# Fitting a helical minibinder to a PIN domain surface

A surface that mixes small and large hydrophobic side chains with charged ones poses a double problem: a binder must cover the nonpolar atoms closely without stranding polar groups away from water. The site considered here, on a PIN domain-containing protein from Gammaproteobacteria, was such a surface, formed by helices and their adjoining loops.

Target sequence: MIHFDTNALIALPHWARAGHPLVKRVVQGEAAAVCAAVWYEYLLGPLADGESELAHAFLSGRVEPMLEEDAVLGAELFNAAGRRRTLRTDALIAAAAIRAGADFVTLNVTDFQPFVVHGLRLVPASLA

Starting 72-residue minibinder: MDEIIERLIKKYGSEENFIIAVIAILRRFNSPENEKVVKKLAKLYDKGDYEKAIEEIKEVFKKNKDILEKFK

The predicted pose of the binder on its target:
Amino acid sequence: MIHFDTNALIALPHWARAGHPLVKRVVQGEAAAVCAAVWYEYLLGPLADGESELAHAFLSGRVEPMLEEDAVLGAELFNAAGRRRTLRTDALIAAAAIRAGADFVTLNVTDFQPFVVHGLRLVPASLA
Amino acid sequence: MDEIIERLIKKYGSEENFIIAVIAILRRFNSPENEKVVKKLAKLYDKGDYEKAIEEIKEVFKKNKDILEKFK
Repeated sequence: MIHFDTNALIALPHWARAGHPLVKRVVQGEAAAVCAAVWYEYLLGPLADGESELAHAFLSGRVEPMLEEDAVLGAELFNAAGRRRTLRTDALIAAAAIRAGADFVTLNVTDFQPFVVHGLRLVPASLA
Repeated sequence: MDEIIERLIKKYGSEENFIIAVIAILRRFNSPENEKVVKKLAKLYDKGDYEKAIEEIKEVFKKNKDILEKFK
């Protein structure tokens, strides 16, 4: 299971053209998903024609709901990481990925690094 | 058929993106026939044989209008 951050989902068309290893894993049958918070951020756009359809197909429609336990863990992650305003949404996204037991891909590794000690599994986005 | 394929490639932005979208939709409508097509398309994508993958997709759309309708 691979969970995508918003910026990774935005990069998907480019990664597909480049034959990115994470795209190849999903093409070969590994499950890909996002939480609803990521999907919301992605849809804010702007998006070109066909971008959201590609992303939704790539995920096989796996837009996972946010649960009460994500709010609880997300608040704990946010507080443990120093309560920085810029991490409010990231902490919630990280909580969903941890609950899913997923590999998590983001282009903003620095903002998600504090959550690794709490169970977030970061995978490299820059692998060719 | 070629006009439909060209429109879809343009909609998804590239041959690669279109191939990925087709693979994903075939997996959602799983059958022994669709699974066989998915494995073939996944291999062609991995090798970069996009022209061969597009020809395979054309044959799938000719044989199965239900799959083609998913792209409306």

At the outset, binder helix 2 lay across target A16, V27, L54 and A57. Helix 1 reached target E53 and L54, while helix 3 met target A16, V23, K24 and V27. All structures and effects on binding described here came from computation, with no experimental measurement. Each step applied one or more mutations to the parent sequence, meaning the best design up to that point.

## Step 1: Y12E, I20F, A21P and K43R

Four binder mutations came together: Y12E, I20F, A21P and K43R. Y12 had rested on target E53 and L54, and I20 on target A16 and V27. A21 had only grazed target L54 and A57, as K43 had target Q28. The variant scored far below the parent sequence and could not be placed reliably on the target. Proline may have distorted helix 2, but its effect was not separable from the others.

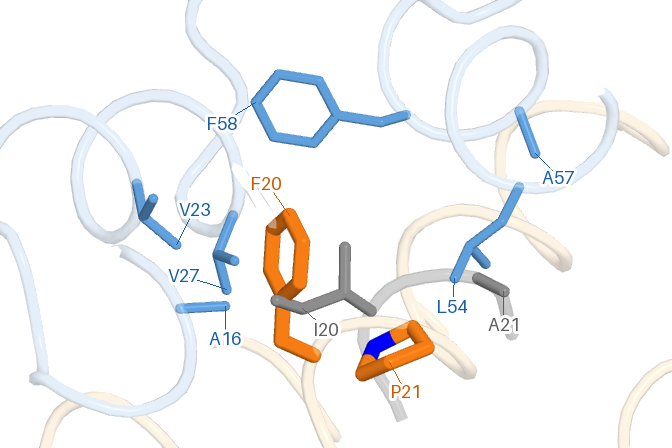
Binder I20F and A21P near target A16, V27, L54 and A57, with old side chains gray, new ones orange and target residues blue. Here and below, any dashes link polar atoms that lie close in one sampled model; the text goes by what most predictions agree on, which may be fewer bonds.

## Step 2: R7K

R7K exchanged one positive side chain for another at a helix 1 position with no lasting target contact. The modelled interaction was essentially unchanged. Lysine also stayed clear of the target, and the starting design was retained.

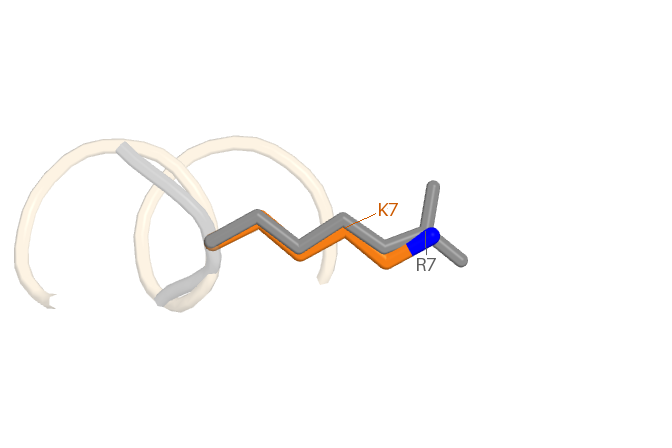
Binder R7K, with no target residue near enough to draw.

## Step 3: Y45I

In helix 3, Y45I replaced a tyrosine that lay against target V23 and V27 and hydrogen-bonded to the backbone of target A16. The result was expected to be a weaker binder and was discarded. No dependable binding geometry emerged. Isoleucine is hydrophobic, but probably lacked the reach and the hydroxyl that had let tyrosine do both jobs.

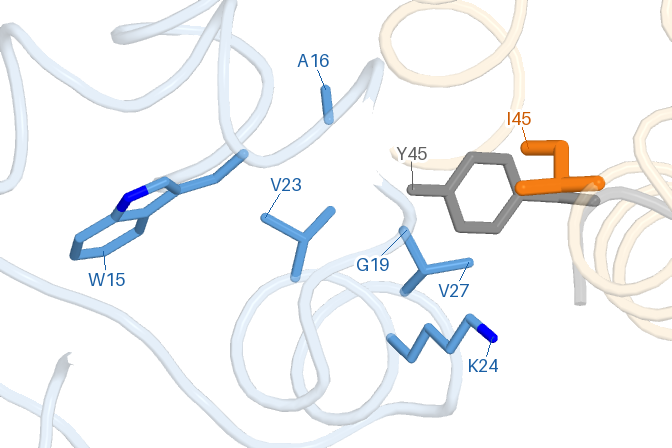
Binder Y45I beside target A16, V23, K24 and V27.

## Step 4: Y12R

Y12R put arginine in place of the helix 1 ring that covered target E53 and L54. This variant was inferior by the score, and its position on the target was uncertain. Although arginine can pair with glutamate, any such attraction apparently failed to replace the packing of a broad, rigid ring.

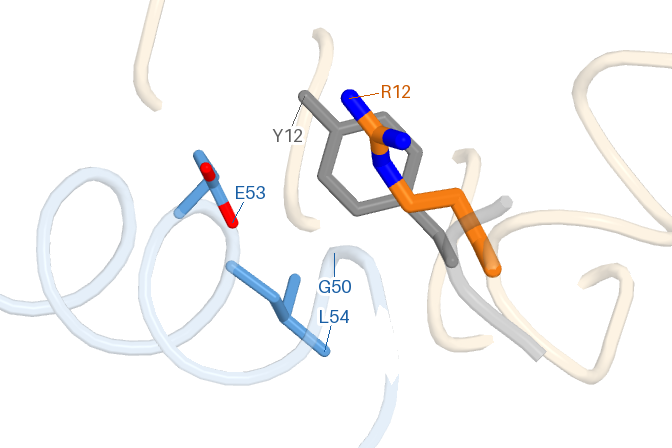
Binder Y12R near target G50, E53 and L54.

## Step 5: E16Q

E16Q removed the charge from a helix 2 residue that leaned on target R17. The modelled interaction got stronger, and the mutation entered the parent sequence. Q16 contacted target A16 as well as R17 and formed a hydrogen bond to the R17 backbone, while binder D46 lost its salt bridge to target K24. Glutamate might seem the natural neighbour for arginine, but only the amide can donate a hydrogen bond to a backbone carbonyl, which plausibly explained the gain.

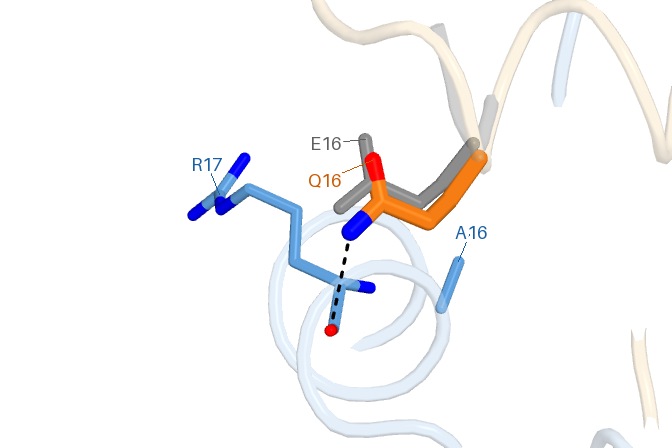
Binder E16Q alongside target A16 and R17.

## Step 6: I20F

I20F, now alone, enlarged a helix 2 side chain seated among target A16, V27 and L54. The variant was expected to be a much weaker binder, and no trustworthy complex was predicted. A hydrophobic environment does not guarantee room for a ring, and phenylalanine was probably the wrong shape here. It may therefore have contributed to the loss in step 1.

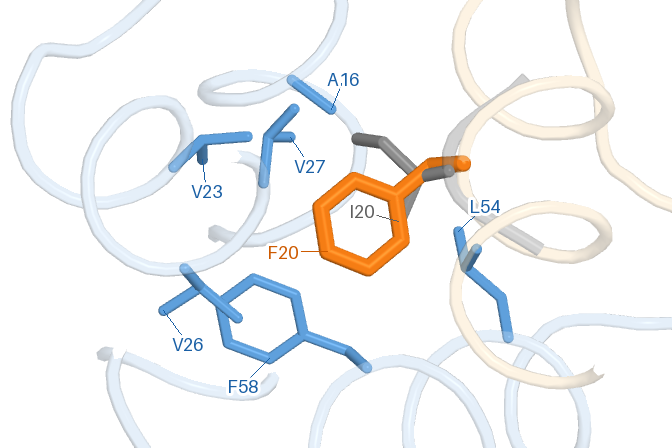
Binder I20F among target A16, V23, V27, L54 and F58.

## Step 7: A21V

At the next position in helix 2, A21V added bulk to an alanine that scarcely reached target A57. The design scored far above the parent sequence and replaced it. V21 settled against target L54 and A57, and binder I20 gained contact with target F58, although binder Y12 lost its contact with L54. The two extra methyl groups seem to have filled a nonpolar gap that alanine had left open.

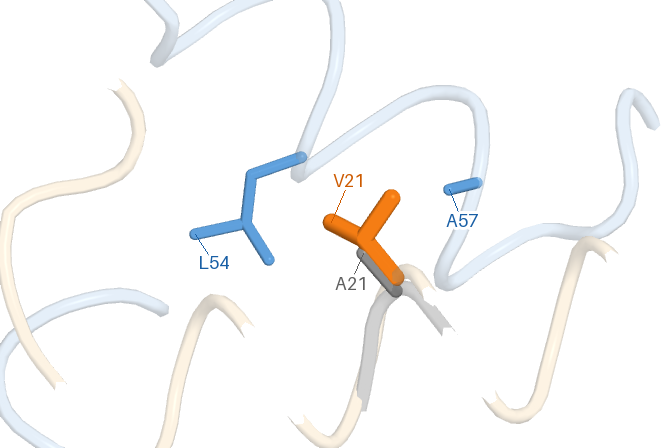
Binder A21V facing target L54 and A57.

## Step 8: K11E, I23L, R27N and Y45K

This step combined K11E, I23L, R27N and Y45K. Binder K11 had formed a salt bridge with target E53, I23 had brushed target V27, and R27 had hydrogen-bonded to the backbone of target V26 and V27. Y45 had covered target V23, K24 and V27 while bonding to the target A16 backbone. The modelled interaction became much weaker, with no well-defined arrangement of the chains. Like charges may have repelled at both binder positions 11 and 45, but no single cause was isolated.

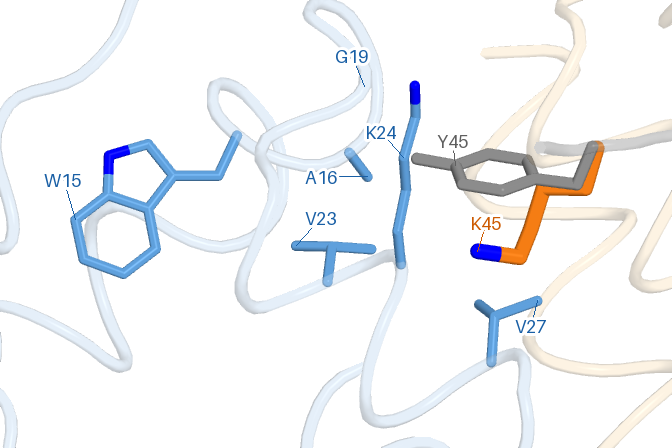
Binder Y45K, with the variant laid onto the earlier design's pose, near target A16, V23, K24 and V27.

## Step 9: N17V, A24V, R27H and Y45M

N17V, A24V and R27H altered helix 2, and Y45M altered helix 3. Binder N17 had touched target P13 and L54, and A24 target A57, while R27 and Y45 had held the contacts just described. By the score, the combination was far inferior. Its binding mode was unresolved, so new contacts could not be assigned. As in step 8, replacing both R27 and Y45 probably cost their hydrogen bonds to the target backbone.

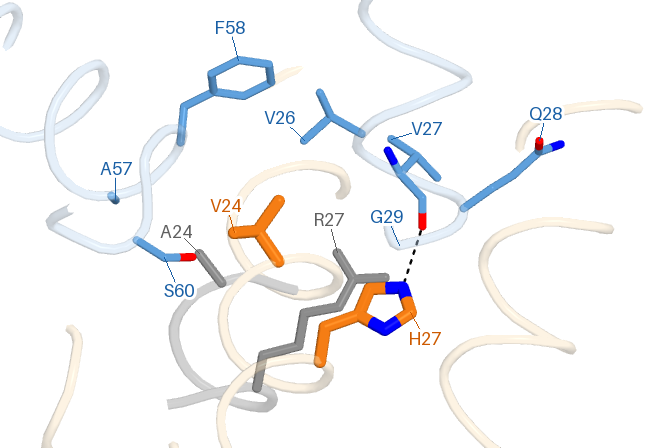
Binder R27H and A24V near target V26, V27, A57, F58 and S60.

## Step 10: Y45V

Y45V alone shortened the helix 3 residue that spanned target V23, K24 and V27 and reached the backbone of target A16. It scored far below the parent sequence and gave no credible docked structure. Together with Y45I, this suggested that a compact, branched hydrophobe could not stand in for the long, polar-tipped tyrosine.

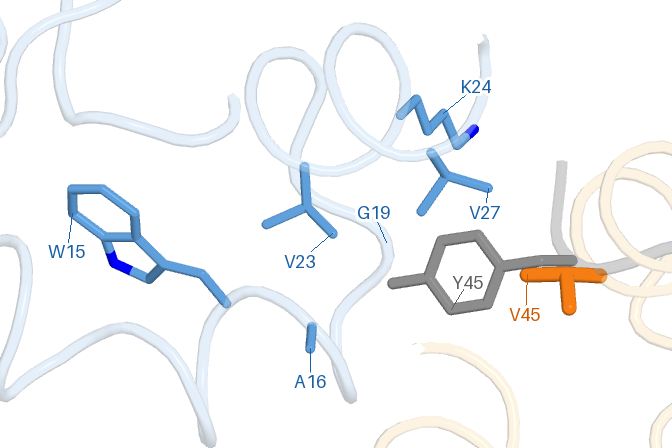
Binder Y45V opposite target A16, V23, K24 and V27.

## Step 11: Q16E, N17A, D46Q and K52G

The reversion Q16E was accompanied by N17A, D46Q and K52G. Binder Q16 had engaged target A16 and R17, and N17 target P13 and L54. D46 had shared a backbone hydrogen bond with target K24, whereas K52, in helix 4, had no regular partner on the target. A much weaker binder was expected from this set.

E16 kept its packing but lost the hydrogen bond to the target R17 backbone, and binder A17 touched only target L54. Q46 bonded to the target K24 backbone and lay against target K24 and Q28. Binder I20 gained target V23, and Y45 lost target K24. The missing amide at position 16 was a plausible contributor, given step 5.

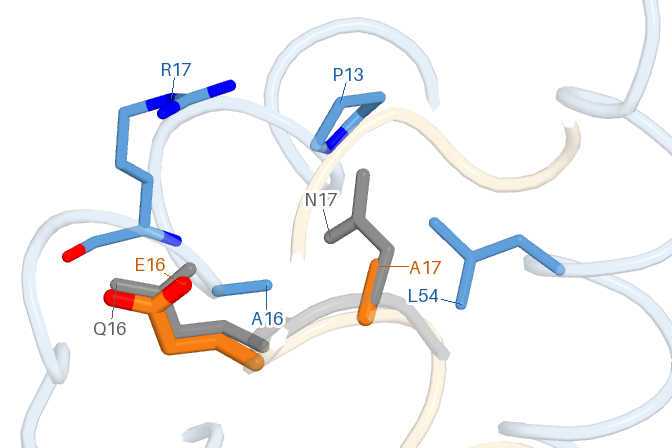
Binder Q16E and N17A beside target P13, A16, R17 and L54.

## Step 12: Y12G, I20V, R27E and K43R

Y12G, I20V, R27E and K43R were introduced together. Binder Y12 had contacted target G50 and E53, hydrogen-bonding to the latter, and I20 had nestled against target A16, L54 and F58. R27 had bonded to the backbone of target V26 and V27, and K43 had skimmed target Q28. The variant was far inferior by the score and lacked a reliable orientation. Lost packing at positions 12 and 20, or a carboxylate facing backbone carbonyls at position 27, could each have mattered.

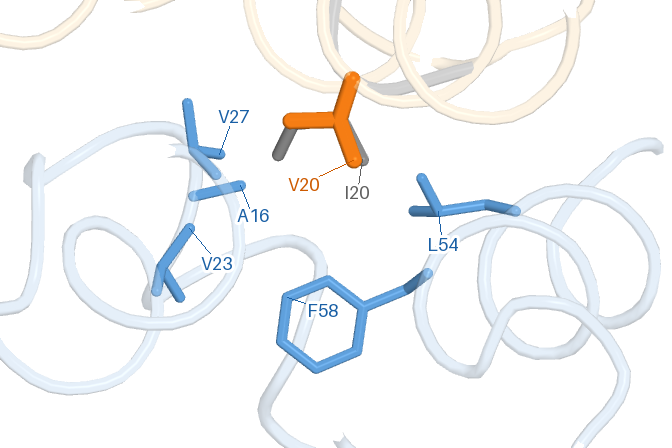
Binder I20V, with the variant superimposed on the earlier design's pose, among target A16, V23, V27, L54 and F58.

## Step 13: E69S

E69S removed a negative charge from helix 5, at a position outside the interface. The variant scored about level with the parent sequence and was not adopted. Serine, like glutamate, found no consistent partner on the target.

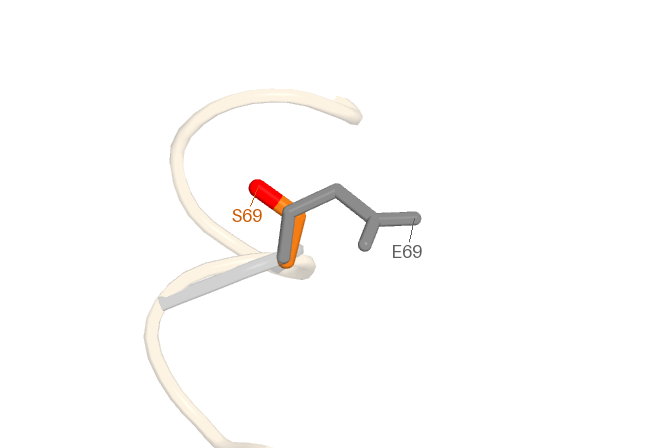
Binder E69S, with no target residue within drawing range.

## Step 14: K70R

The adjacent helix 5 lysine, also without persistent target contact, was exchanged in K70R. Predicted binding was much the same. Arginine preserved the charge and added no contact, and the parent sequence stood.

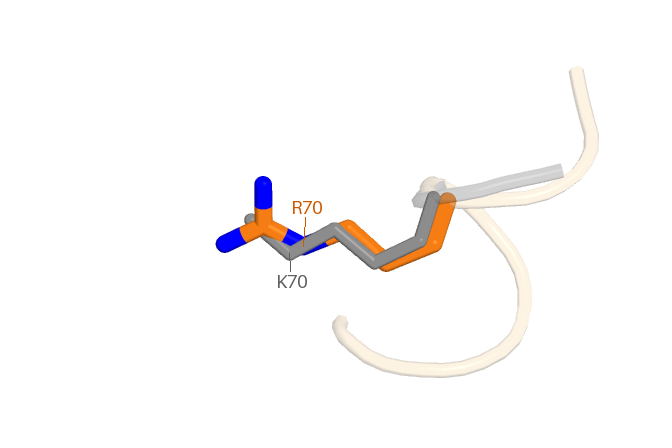
Binder K70R, too far from the target for any of its residues to appear.

## Step 15: Q16E, R28K, D46Q and K72Q

Q16E and D46Q returned, this time with R28K and K72Q. Binder Q16 had contacted target A16 and R17, and D46 target K24, while neither R28 nor K72 had engaged the target steadily. The modelled interaction weakened greatly.

E16 touched only target R17, without the backbone hydrogen bond, and Q46 repeated its contacts from step 11. K28 and Q72 remained unengaged, while binder I20 lost target L54 and Y45 lost target K24. Q16E was again the likeliest cause, although D46Q was present both times and could not be cleared.

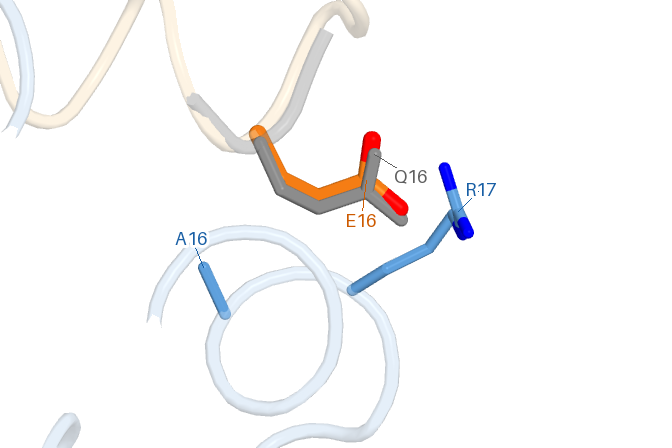
Binder Q16E next to target A16 and R17.

## Step 16: N17A, A24Q, R28M and D46L

N17A, A24Q and R28M in helix 2 were combined with D46L in helix 3. Binder N17 had met target P13 and L54, A24 had rested on target A57, R28 had no stable contact, and D46 had its backbone hydrogen bond with target K24. The design was superior by the score, and all four mutations passed into the parent sequence.

Q24 stretched over target A57 and F58, hydrogen-bonding to the F58 backbone and to target S60. M28 lay against S60, L46 covered target K24, V27 and Q28, and binder A17 retained target L54. Binder Y12, I20 and I25 gained contact with target L54, V23 and A57, respectively. In exchange, binder K11 lost its salt bridge with target E53, Q16 lost target A16, and I20 lost target L54. The new hydrogen bonds and wider nonpolar coverage probably outweighed these losses, but no mutation could be credited individually.

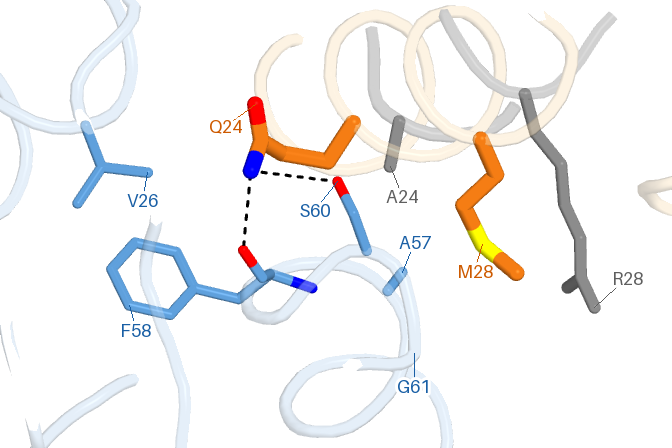
Binder A24Q and R28M near target A57, F58, S60 and G61.

## Step 17: K40I

K40I made a helix 3 position hydrophobic where lysine had made no sustained target contact. The variant was neither superior nor inferior by the score to any clear degree, and was set aside. Isoleucine did not engage the target either, so its nonpolar surface presumably had nothing to cover.

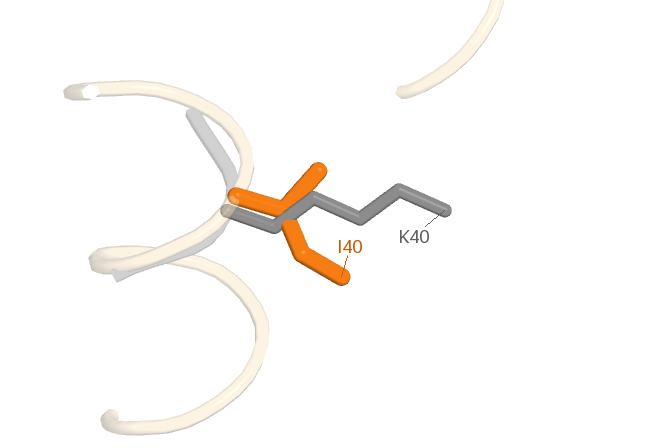
Binder K40I, with no target residue close enough to show.

## Step 18: A42F

A42F placed a ring on helix 3 where alanine now made only glancing contact with target V27. It scored below the parent sequence. F42 did pack against V27, as did binder I20, but binder L46 lost its contact with that valine. The ring may have displaced a well-fitted neighbour from surface that was already covered.

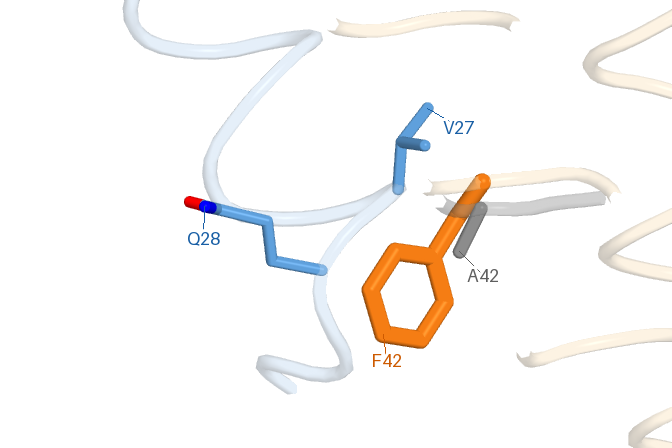
Binder A42F beside target V27 and Q28.

## Step 19: S14R

In the loop before helix 2, S14R lengthened a serine that sat against target R17. The variant was expected to be a far weaker binder and was rejected. R14 contacted target R17 and hydrogen-bonded to its backbone, but binder Q16 lost its own bond there. Binder Y12 also parted from target E53, and binder A17 from target L54. A bulky cation beside the target's arginine probably unsettled this end of the interface.

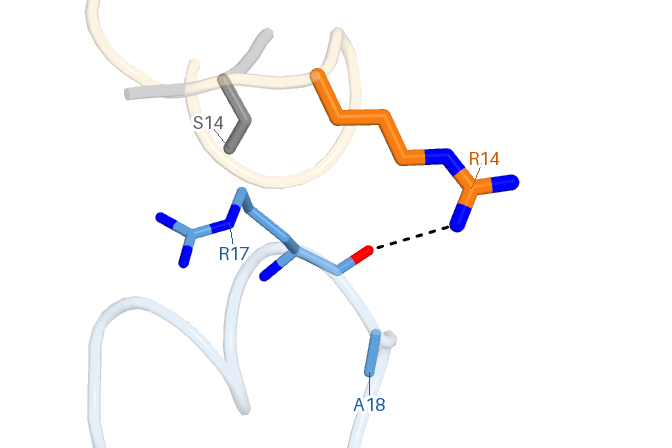
Binder S14R alongside target R17 and A18.

## The resulting design and the preferences of the site

The best design overall was that of step 16, which carried E16Q, N17A, A21V, A24Q, R28M and D46L. It scored far above the starting design, and its interface was predicted with confidence.

Final sequence: MDEIIERLIKKYGSEQAFIIVVIQILRMFNSPENEKVVKKLAKLYLKGDYEKAIEEIKEVFKKNKDILEKFK

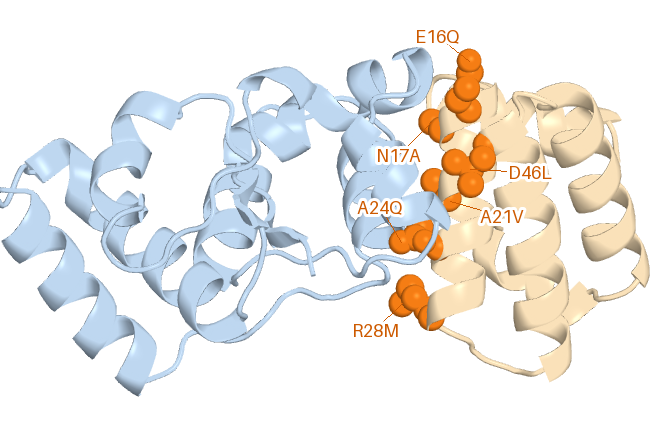
The whole final complex, with the target pale blue, the binder pale orange and side chains that differ from the start as orange spheres.

The predictions favored an interface carried by binder helix 2, with medium-sized aliphatic side chains at its centre: I20 against target A16 and V23, and V21 against target L54 and A57. Around them, they favored hydrogen-bond donors able to reach the target backbone. The evidence was clearest for binder Q16 at target R17. Binder Q24, at target F58 and S60, and binder R27, at target V26 and V27, fitted the same pattern but were changed only in combinations.

On the flanks, the predictions favored tyrosines at binder position 12, over target E53 and L54, and position 45, over target V27, with serine preferred to arginine at position 14. Binder A17, M28 and L46 supplied nonpolar contacts, supported only as a group with Q24. The changes to avoid, by the same predictions, were phenylalanine at 20 or 42, glutamate at 16, arginine at 12 or 14, and short branched side chains at 45. Single mutations away from the interface made little computed difference.